The target is a VOC domain-containing protein: MKEAVSPFHLAIPVYNLNTCRTFYRDVLGCEEGRSSDHWVDFNFFGHQLVIHYKPKESKADLHTNPVDGKEVPVPHFGVVLSWDIFHAFAEDLKSKNIEFIIEPYTRFEGLVGEQATMFFYDPSGNALEFKAFKDMNQLFAK

The starting antibody Fv, with its H: and L: chains each numbered sequentially: VH: QVQLVQSGAEVKKPGASVKVSCKAFGYTFTDYNIHWVRQAPGQGLEWVGWISARSGNTNYAQKFQGRVTMTRDTSISTAYMELSRLRSDDTAVYYCARTRSPGLSMFIWGQGTMVTVSS VL: DIQMTQSPSSVSASVGDRVTIACRASESIKENLNWYQQRPGKAPQLLIYAASSLESGVPSRFSGSGSGTDFTLTINSLQPEDFATYYCQQGWRRPYTFGGGTKLEIK

Computed backbone of the complex, before any changes:
């Protein structure tokens, strides 16, 4: 693909702005952009993520589907990282108080499509996935 | 209402083991790690370790490595801490704690369990 | 391990006084600093999280400030129920460590 991919934009609800601000800024290392009393923009791995404060907590049902014998939350969001960046990030997160939904592990080890993944929640229950492919040409493989 | 309820006080002799329970109420047990913190009489607070309620994976402070075992039973929403080869300086109140928010490290505490180690 | 140094170890004060308690981390913990109040014979209770955010139900006379390595808990207009021991705690990296405590006593 010759053309650069446009940054993705995502807005998510949060139920405590300061708690989630600290999480995305300090725990995940995302730089802040603009902000107000009710929202904060982040540089989320080169994409724009906005956390929007919702004053009344919604008790959203968290649903999972089985994938590779594990319960994967739906919906979830995140980025595909390079293999080395994924593993360095995973080690950094392990040194902190991340309560993984799915701890960092490798799928299809030694096979075509070998990939690593990890899942965790933000403080408001939004599910994040970070993923990496051993061979990045496998991202859209059939 | 989030609540952590611990087992009752224990009196043990040096060399014995103790197992403290921590039963969780008012939230989905598998969504939060359970931490253990102790406080010797008249002293400050000391982090012992934590267990993932979801996976059962543990992390212990180096001081306790090899003497502490943390487990949980998700069917009854209960975490356990067992400390072996007890010494008199293990006399303390042992607290279980949950994080207030996922992914952060501020605590909501159980009532504490006094463990007394004396000959 | 990140060491937390809390000062003073005790303070004598009167109702209505302003009290300031300091907490220093051995390395940057950014804003990942929590404050607890512990009354005699009771479990600690969260007062302040993320350095300056007040826990729900905590009176506004409590405030926290700081970032990096230096943090402060301030109690304005001290009330009789505020006589307790106060602990800071870093929540940045395992093992999670506490300050040595500050006992606030009636003068």
């Amino acid at each position: 693909m010759k053309e650069a991919v446009s940054p993705f934009h995502l807005a998510i609800p949060v139920y405590n702005l300061n708690t989630c601000r600290t999480f995305y800024r300090d725990v995940l290392g995302c730089e802040e952009g603009r902000s107000s009393d009710h929202w904060v923009d982040f540089n989320f791995f080169g994409h724009q993520l906005v956390i929007h404060y919702k004053p009344k907590e919604s008790k959203a049902d968290l649903h999972t589907n089985p994938v590779d014998g594990k319960e994967v939350p739906v919906p979830h969001f995140g980025v595909v990282l390079s293999w080395d960046i994924f593993h360095a990030f995973a080690e950094d997160l392990k040194s902190k108080n991340i309560e993984f939904i799915i701890e960092p592990y490798t799928r299809f080890e030694g096979l075509v499509g070998e990939q690593a993944t990890m899942f965790f929640y933000d403080p408001s229950g939004n599910a994040l996935e970070f993923k990496a492919f051993k061979d990045m040409n496998q991202l859209f493989a059939k | 209402q989030v609540q952590l309820v611990q087992s009752g006080a224990e009196v043990k002799k040096p060399g014995a083991s103790v197992k403290v329970s921590c039963k969780a109420f008012g939230y989905t047990f598998t969504d939060y790690n359970i931490h253990w913190v102790r406080q010797a009489p008249g002293q400050g607070l000391e982090w012992v370790g934590w267990i993932s309620a979801r996976s059962g994976n543990t992390n212990y402070a180096q001081k306790f490595q090899g003497r502490v075992t943390m487990t949980r039973d998700t069917s009854i929403s209960t975490a356990y801490m067992e400390l072996s080869r007890l010494r008199s300086d293990d006399t303390a109140v042992y607290y279980c704690a949950r994080t207030r928010s996922p992914g952060l490290s501020m605590f909501i505490w159980g009532q504490g369990t006094m463990v007394t180690v004396s000959s | 391990d990140i060491q937390m140094t809390q000062s003073p170890s005790s303070v004598s004060a009167s109702v209505g006084d302003r009290v300031t308690i300091a907490c220093r981390a051995s390395e940057s913990i950014k804003e990942n600093l929590n404050w607890y109040q512990q009354r005699p014979g009771k479990a600690p209770q969260l007062l302040i999280y993320a350095a300056s955010s007040l826990e729900s139900g905590v009176p506004s006379r409590f405030s926290g400030s700081g970032s990096g390595t230096d943090f402060t808990l301030t109690i304005n207009s001290l009330q009789p129920e505020d006589f307790a021991t106060y602990y800071c705690q870093q929540g940045w990296r395992r093992p999670y460590t506490f300050g040595g405590g500050t006992k606030l006593e009636i003068k």

The structures here are computed rather than measured, so read every effect on binding as a prediction.

## Step 1: H:N33→D/H:S105→I

What do an acid in CDR-H1 and a branched side chain in CDR-H3 do? They are predicted to diminish binding sharply against the starting design, our first reference. H:N33 lies against target E99, which aspartate may repel, and H:S105 meets target N97, where isoleucine may be too bulky. The variant has no reliable pose to confirm either idea.

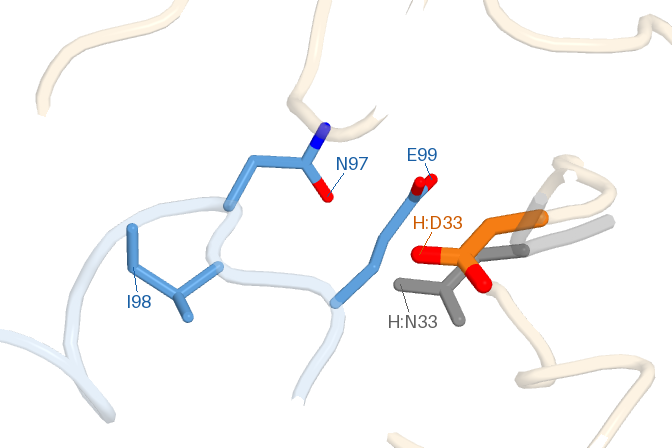
H:N33→D overlaid on the reference pose, with the old side chain gray, the new one orange and target N97, I98 and E99 blue. In every panel, a dashed line is a polar contact in that particular model; the discussion ignores those that don't recur across predictions.

## Step 2: L:S53→R/L:R93→K

Can the light chain gain one arginine and trade another for lysine? Predicted binding falls steeply. L:R93 forms a salt bridge with target D92 and a hydrogen bond to S95. Lysine keeps the charge but may not span both partners. L:S53 only grazes target N18, and the new contacts are uncertain.

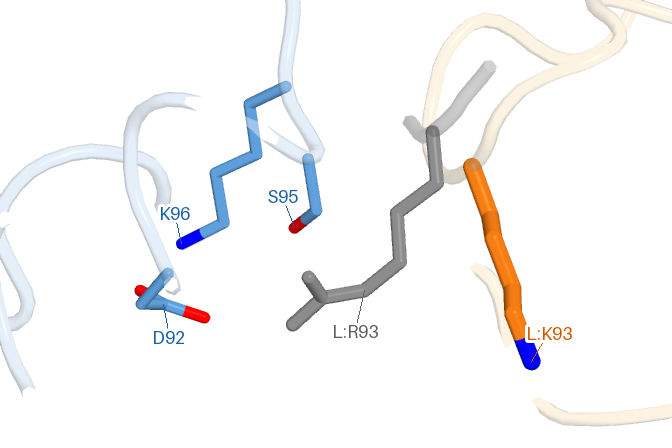
L:R93→K on the reference pose, beside target D92, S95 and K96.

## Step 3: H:N57→H/H:G103→Y

Is there room for rings in CDR-H2 and CDR-H3? The pair is predicted to diminish binding greatly. H:N57 hydrogen-bonds to target E103, while H:G103 sits near target F23 and V27. Tyrosine could crowd that spot or strain the loop, though the variant cannot be placed with confidence.

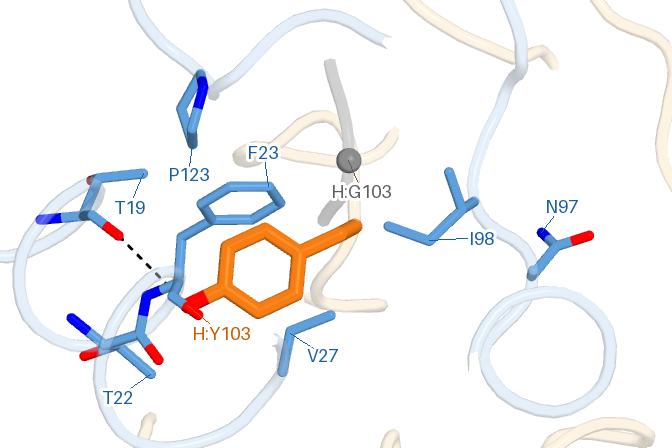
H:G103→Y among target F23, V27, N97 and P123.

## Step 4: H:Y32→A/H:S105→H

What if one side chain shrinks while another grows? Modelled binding is much diminished, with no dependable pose. H:Y32 only brushes target E99, and H:S105 rests on target N97. As in step 1, space beside N97 may be tight, but neither step changes the serine alone.

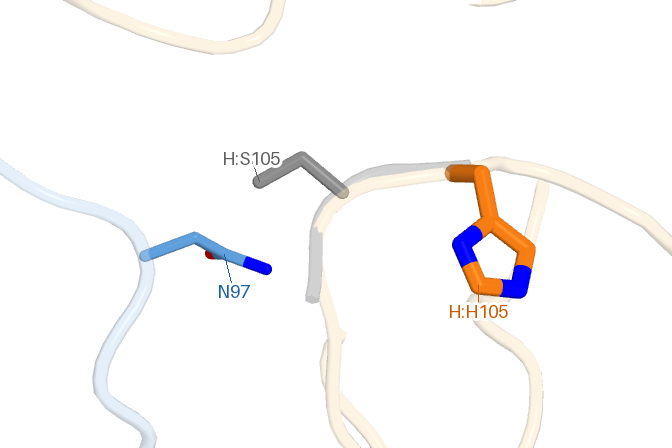
H:S105→H on the reference pose, next to target N97.

## Step 5: H:L104→H/L:N32→Y

How do polar rings fare in CDR-H3 and CDR-L1? They are predicted to diminish binding. H:L104 nestles against target T19 and P123, a surface that probably suits leucine better than histidine. L:N32 lightly touches target T22 and D26. Where the rings would settle is unclear.

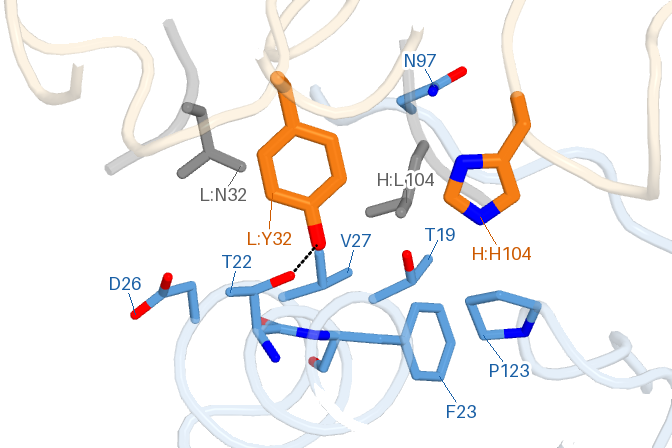
H:L104→H/L:N32→Y with target T19, T22, D26 and P123.

## Step 6: H:P102→D/H:L104→Y

Will CDR-H3 take an aspartate and a tyrosine? Expected binding drops sharply. Both original residues lean on target P123, whose nonpolar ring offers a charge nothing to pair with. Losing proline may also loosen the loop, although no trustworthy pose emerges.

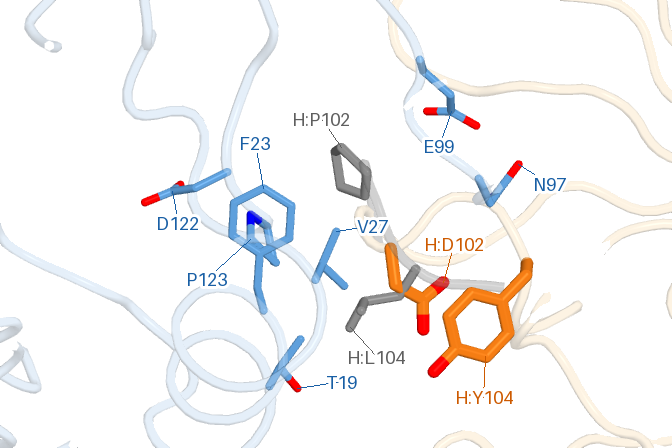
H:P102→D/H:L104→Y on the reference pose, near target T19, D122 and P123.

## Step 7: H:Y32→N/L:E31→Q

What about an amide in each chain's first loop? This is predicted to diminish binding severely. L:E31 makes a salt bridge with target R25 while sitting near the like-charged D26. Glutamine would remove both attraction and repulsion, perhaps at a net cost, but the uncertain pose and accompanying change leave that open.

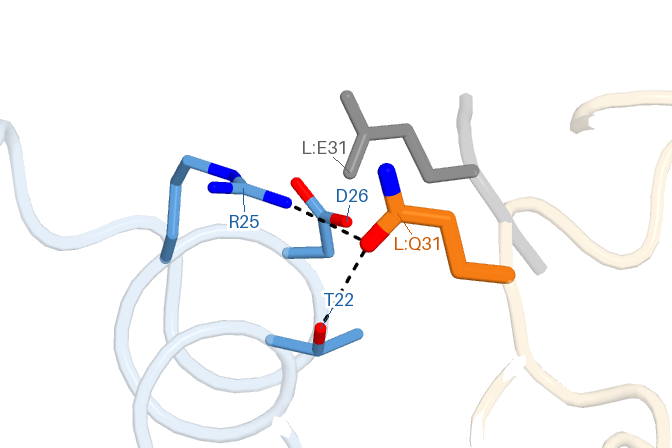
L:E31→Q beside target T22, R25 and D26.

## Step 8: H:R54→Y/L:Y96→F

What happens when one chain gains a tyrosine and the other loses one? The pair is predicted to boost binding and becomes the reference. L:F96 gives up the hydroxyl's bond to the backbone of target N97 but keeps its ring against that residue. H:Y54 only skims target F100 and I101, where arginine sat snugly on I101.

Elsewhere, H:H35 gains a hydrogen bond to target N97, L:N32 gains one to target D26, and L:R94 settles against target S95. The benefit may come from this wider adjustment.

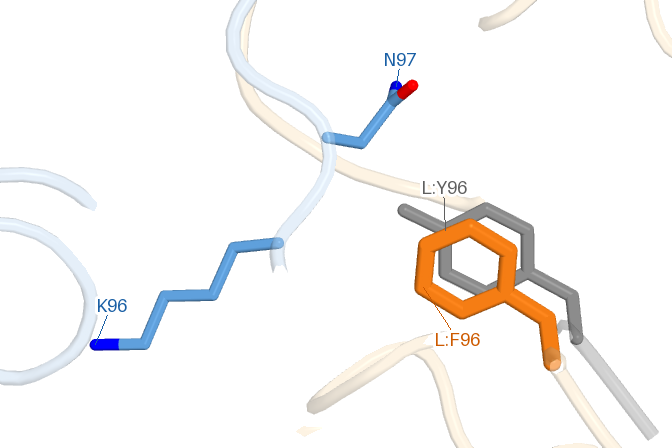
L:Y96→F with target K96 and N97.

## Step 9: H:Y32→H/L:R93→Y

Do histidine in CDR-H1 and tyrosine in CDR-L3 suit the new reference? Computed binding is greatly diminished. L:Y93 lies against target S95 and K96 but loses the D92 salt bridge and S95 hydrogen bond, a likely cost. H:H32 stays marginal at target E99. H:S101 gains contact with target P123, while H:L104 loses a backbone hydrogen bond to target N97.

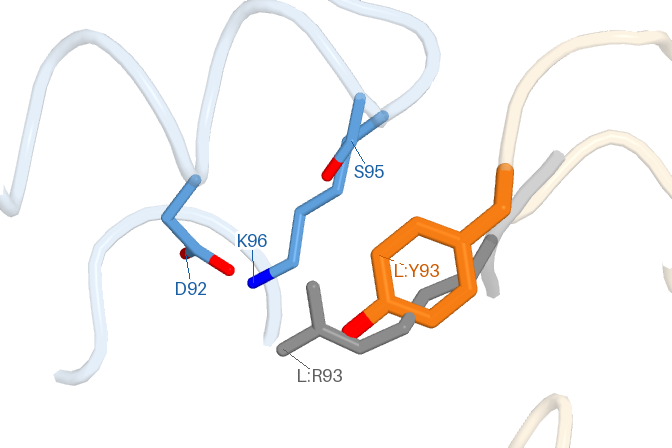
L:R93→Y facing target D92, S95 and K96.

## Step 10: H:P102→N/L:R94→N

Can asparagine serve in both CDR3 loops? A large loss of binding is predicted. H:P102 sits on target P123, and L:R94 hydrogen-bonds to the target backbone at K94 and S95. Asparagine offers neither proline's rigidity nor arginine's reach, but without a credible pose the cause is unresolved.

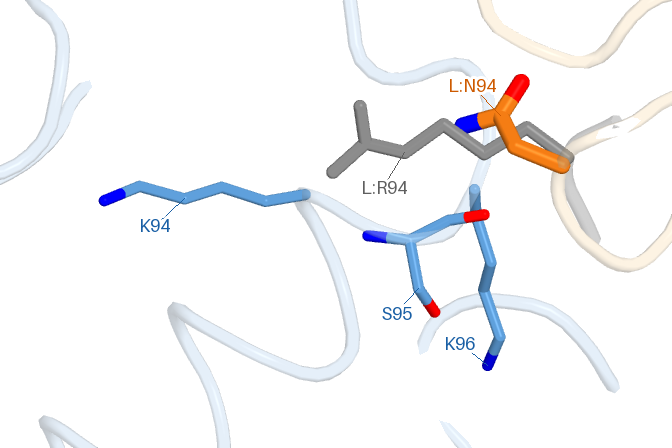
L:R94→N on the reference pose, alongside target K94, S95 and K96.

## Step 11: H:Y32→R/L:N32→L

How do arginine and leucine do in the first loops? Together they are predicted to boost binding, and both carry forward. L:L32 trades a hydrogen bond to target D26 for close contact with T22, D26 and V27, plausibly a better match for the nonpolar parts of this helix. H:R32 remains at the fringe of target E99, though it might add some attraction to that acid. H:H35 loses its bond to target N97.

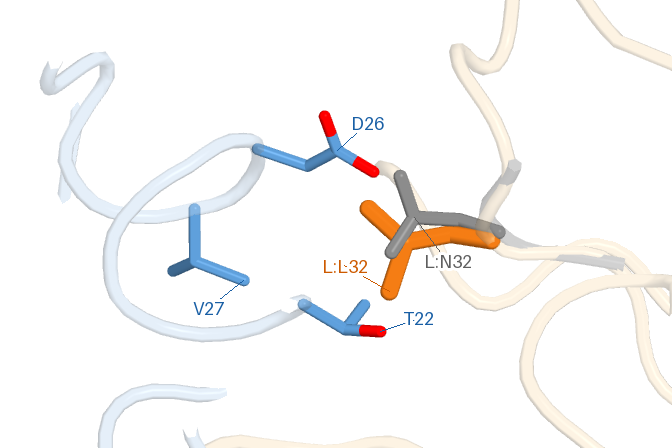
L:N32→L beside target T22, D26 and V27.

## Step 12: H:N33→P/L:R93→M

What if these polar residues turn nonpolar? The changes are predicted to diminish binding. H:P33 still rests on target E99, but L:M93 scarcely reaches target S95 and K96. Methionine removes the like charge near K96, yet also forfeits the D92 salt bridge and S95 hydrogen bond, which may matter more.

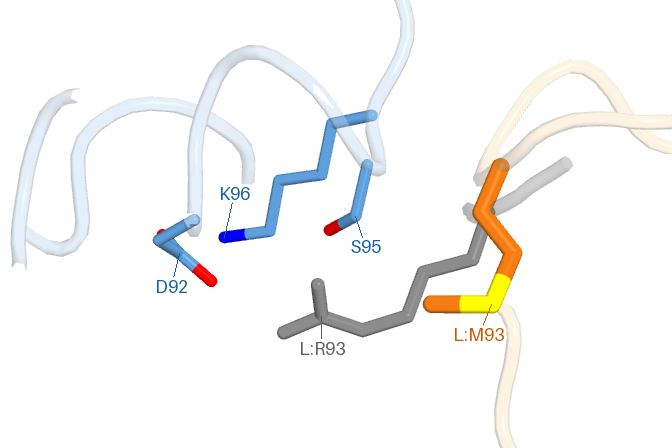
L:R93→M near target D92, S95 and K96.

## Step 13: H:W50→R/H:Y54→R

What comes of putting two arginines in CDR-H2? Predicted binding gets a boost, making this the reference. H:R54, the starting residue, again lies against target I101, which tyrosine hardly reached. H:R50 only grazes target N97, much as tryptophan did, and H:H35 regains its hydrogen bond there. Positive charge may also suit target E99 and E103, but neither change can be credited alone.

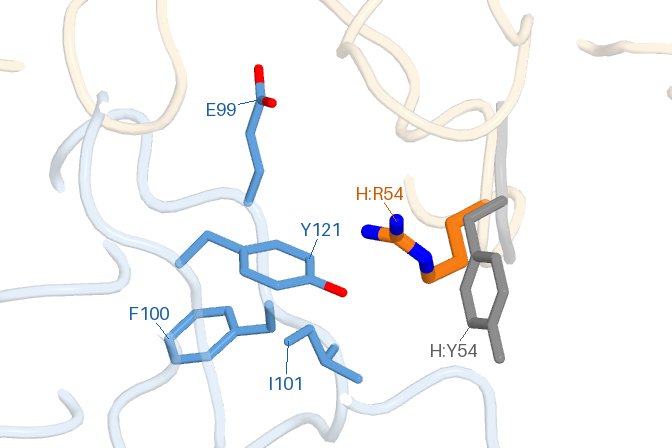
H:Y54→R with target E99, F100, I101 and Y121.

## Step 14: H:N33→R/L:R94→N

Can an asparagine and an arginine swap places? The exchange is predicted to diminish binding. H:R33 keeps the contacts with target E99 but hydrogen-bonds to the I98 backbone instead of N97. L:N94 preserves the backbone bonds to target K94 and S95 while losing the close fit against S95. H:S105 gains contact with target N97, apparently too little to compensate.

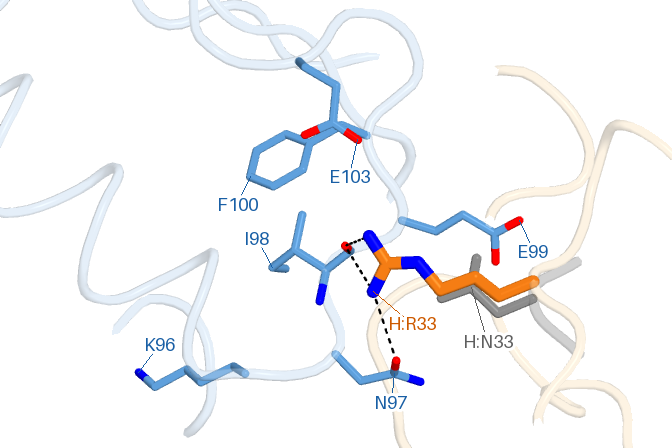
H:N33→R near target N97, I98 and E99.

## Step 15: H:N33→R/L:R93→Y

Does that heavy-chain arginine behave differently with another partner? Modelled binding is again diminished. H:R33 and H:S105 shift their contacts as before. L:Y93 covers target D92, S95 and K96 and hydrogen-bonds to D92, but a neutral hydroxyl is probably a poor substitute for the salt bridge.

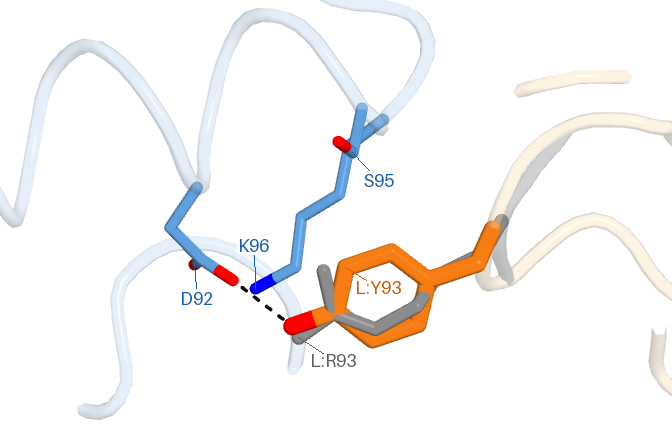
L:R93→Y alongside target D92, S95 and K96.

## Step 16: H:R54→A/H:G103→D

What follows from trimming CDR-H2 and adding an acid to CDR-H3? Binding is expected to diminish. H:A54 loses touch with target I101. H:D103 presses against target F23 and P123, nonpolar neighbours that would do little to repay a carboxylate for shedding water. H:N33 also loses its hydrogen bond to target N97.

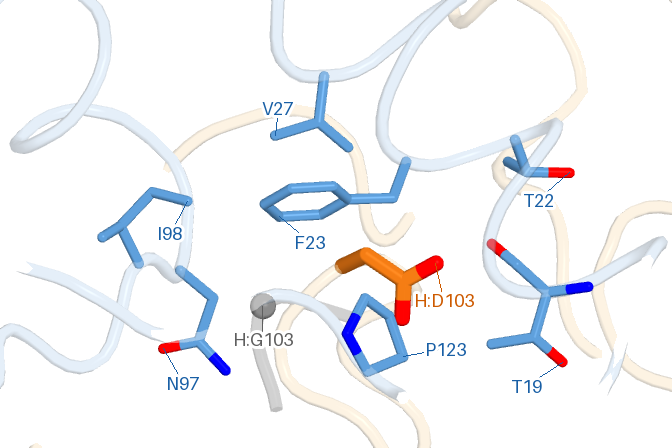
H:G103→D among target F23, V27, N97 and P123.

## Step 17: H:N33→P/L:L32→N

How does proline in CDR-H1 combine with the original CDR-L1 asparagine? The combination is predicted to diminish binding. L:N32 recovers its bond to target D26 but gives up leucine's broader fit. H:P33 stays against target E99, yet loses its hydrogen bonds to N97 and E99, consistent with proline having no donor. Target E99 gains a salt bridge with H:R50 and a hydrogen bond with H:S52, while losing its bond with H:T99.

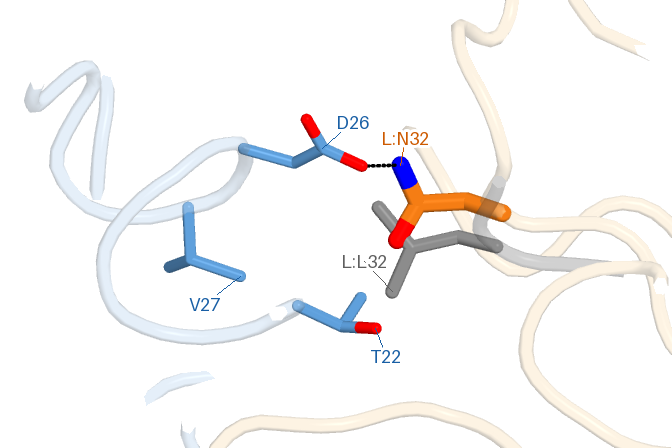
L:L32→N beside target T22, D26 and V27.

## What this target wants

The best design comes from step 13 and is predicted to bind far better than the start. It carries H:Y32→R/H:W50→R/L:N32→L/L:Y96→F.

Its sequence: VH: QVQLVQSGAEVKKPGASVKVSCKAFGYTFTDRNIHWVRQAPGQGLEWVGRISARSGNTNYAQKFQGRVTMTRDTSISTAYMELSRLRSDDTAVYYCARTRSPGLSMFIWGQGTMVTVSS VL: DIQMTQSPSSVSASVGDRVTIACRASESIKELLNWYQQRPGKAPQLLIYAASSLESGVPSRFSGSGSGTDFTLTINSLQPEDFATYYCQQGWRRPFTFGGGTKLEIK

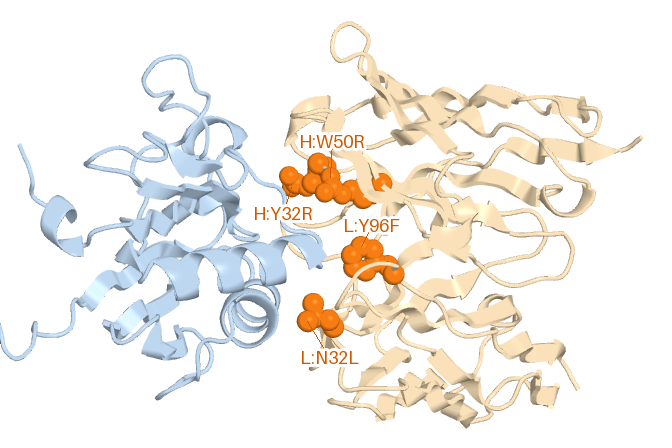
The final complex, with the target pale blue, the binder pale orange and side chains that differ from the start as orange spheres.

Because every step pairs changes, preferences at single positions are inferences. Along target D92 to E103, the predictions favor well-placed polar groups: L:R93 for D92 and S95, L:R94 along K94 and S95, H:N33, H:H35 and H:T99 around N97 and E99, and H:N57 at E103. The ring of L:F96 covers target K96 and N97, and the long side chain of H:R54 reaches target I101.

On the target's T19 to V27 helix and nearby P123, they favor nonpolar side chains at L:L32, H:P102 and H:L104, with the acid L:E31 facing target R25.

They also favor keeping H:G103 and H:S105 small. The things to avoid are acids or bulky rings in this part of CDR-H3, replacing H:N33, and giving up either CDR-L3 arginine.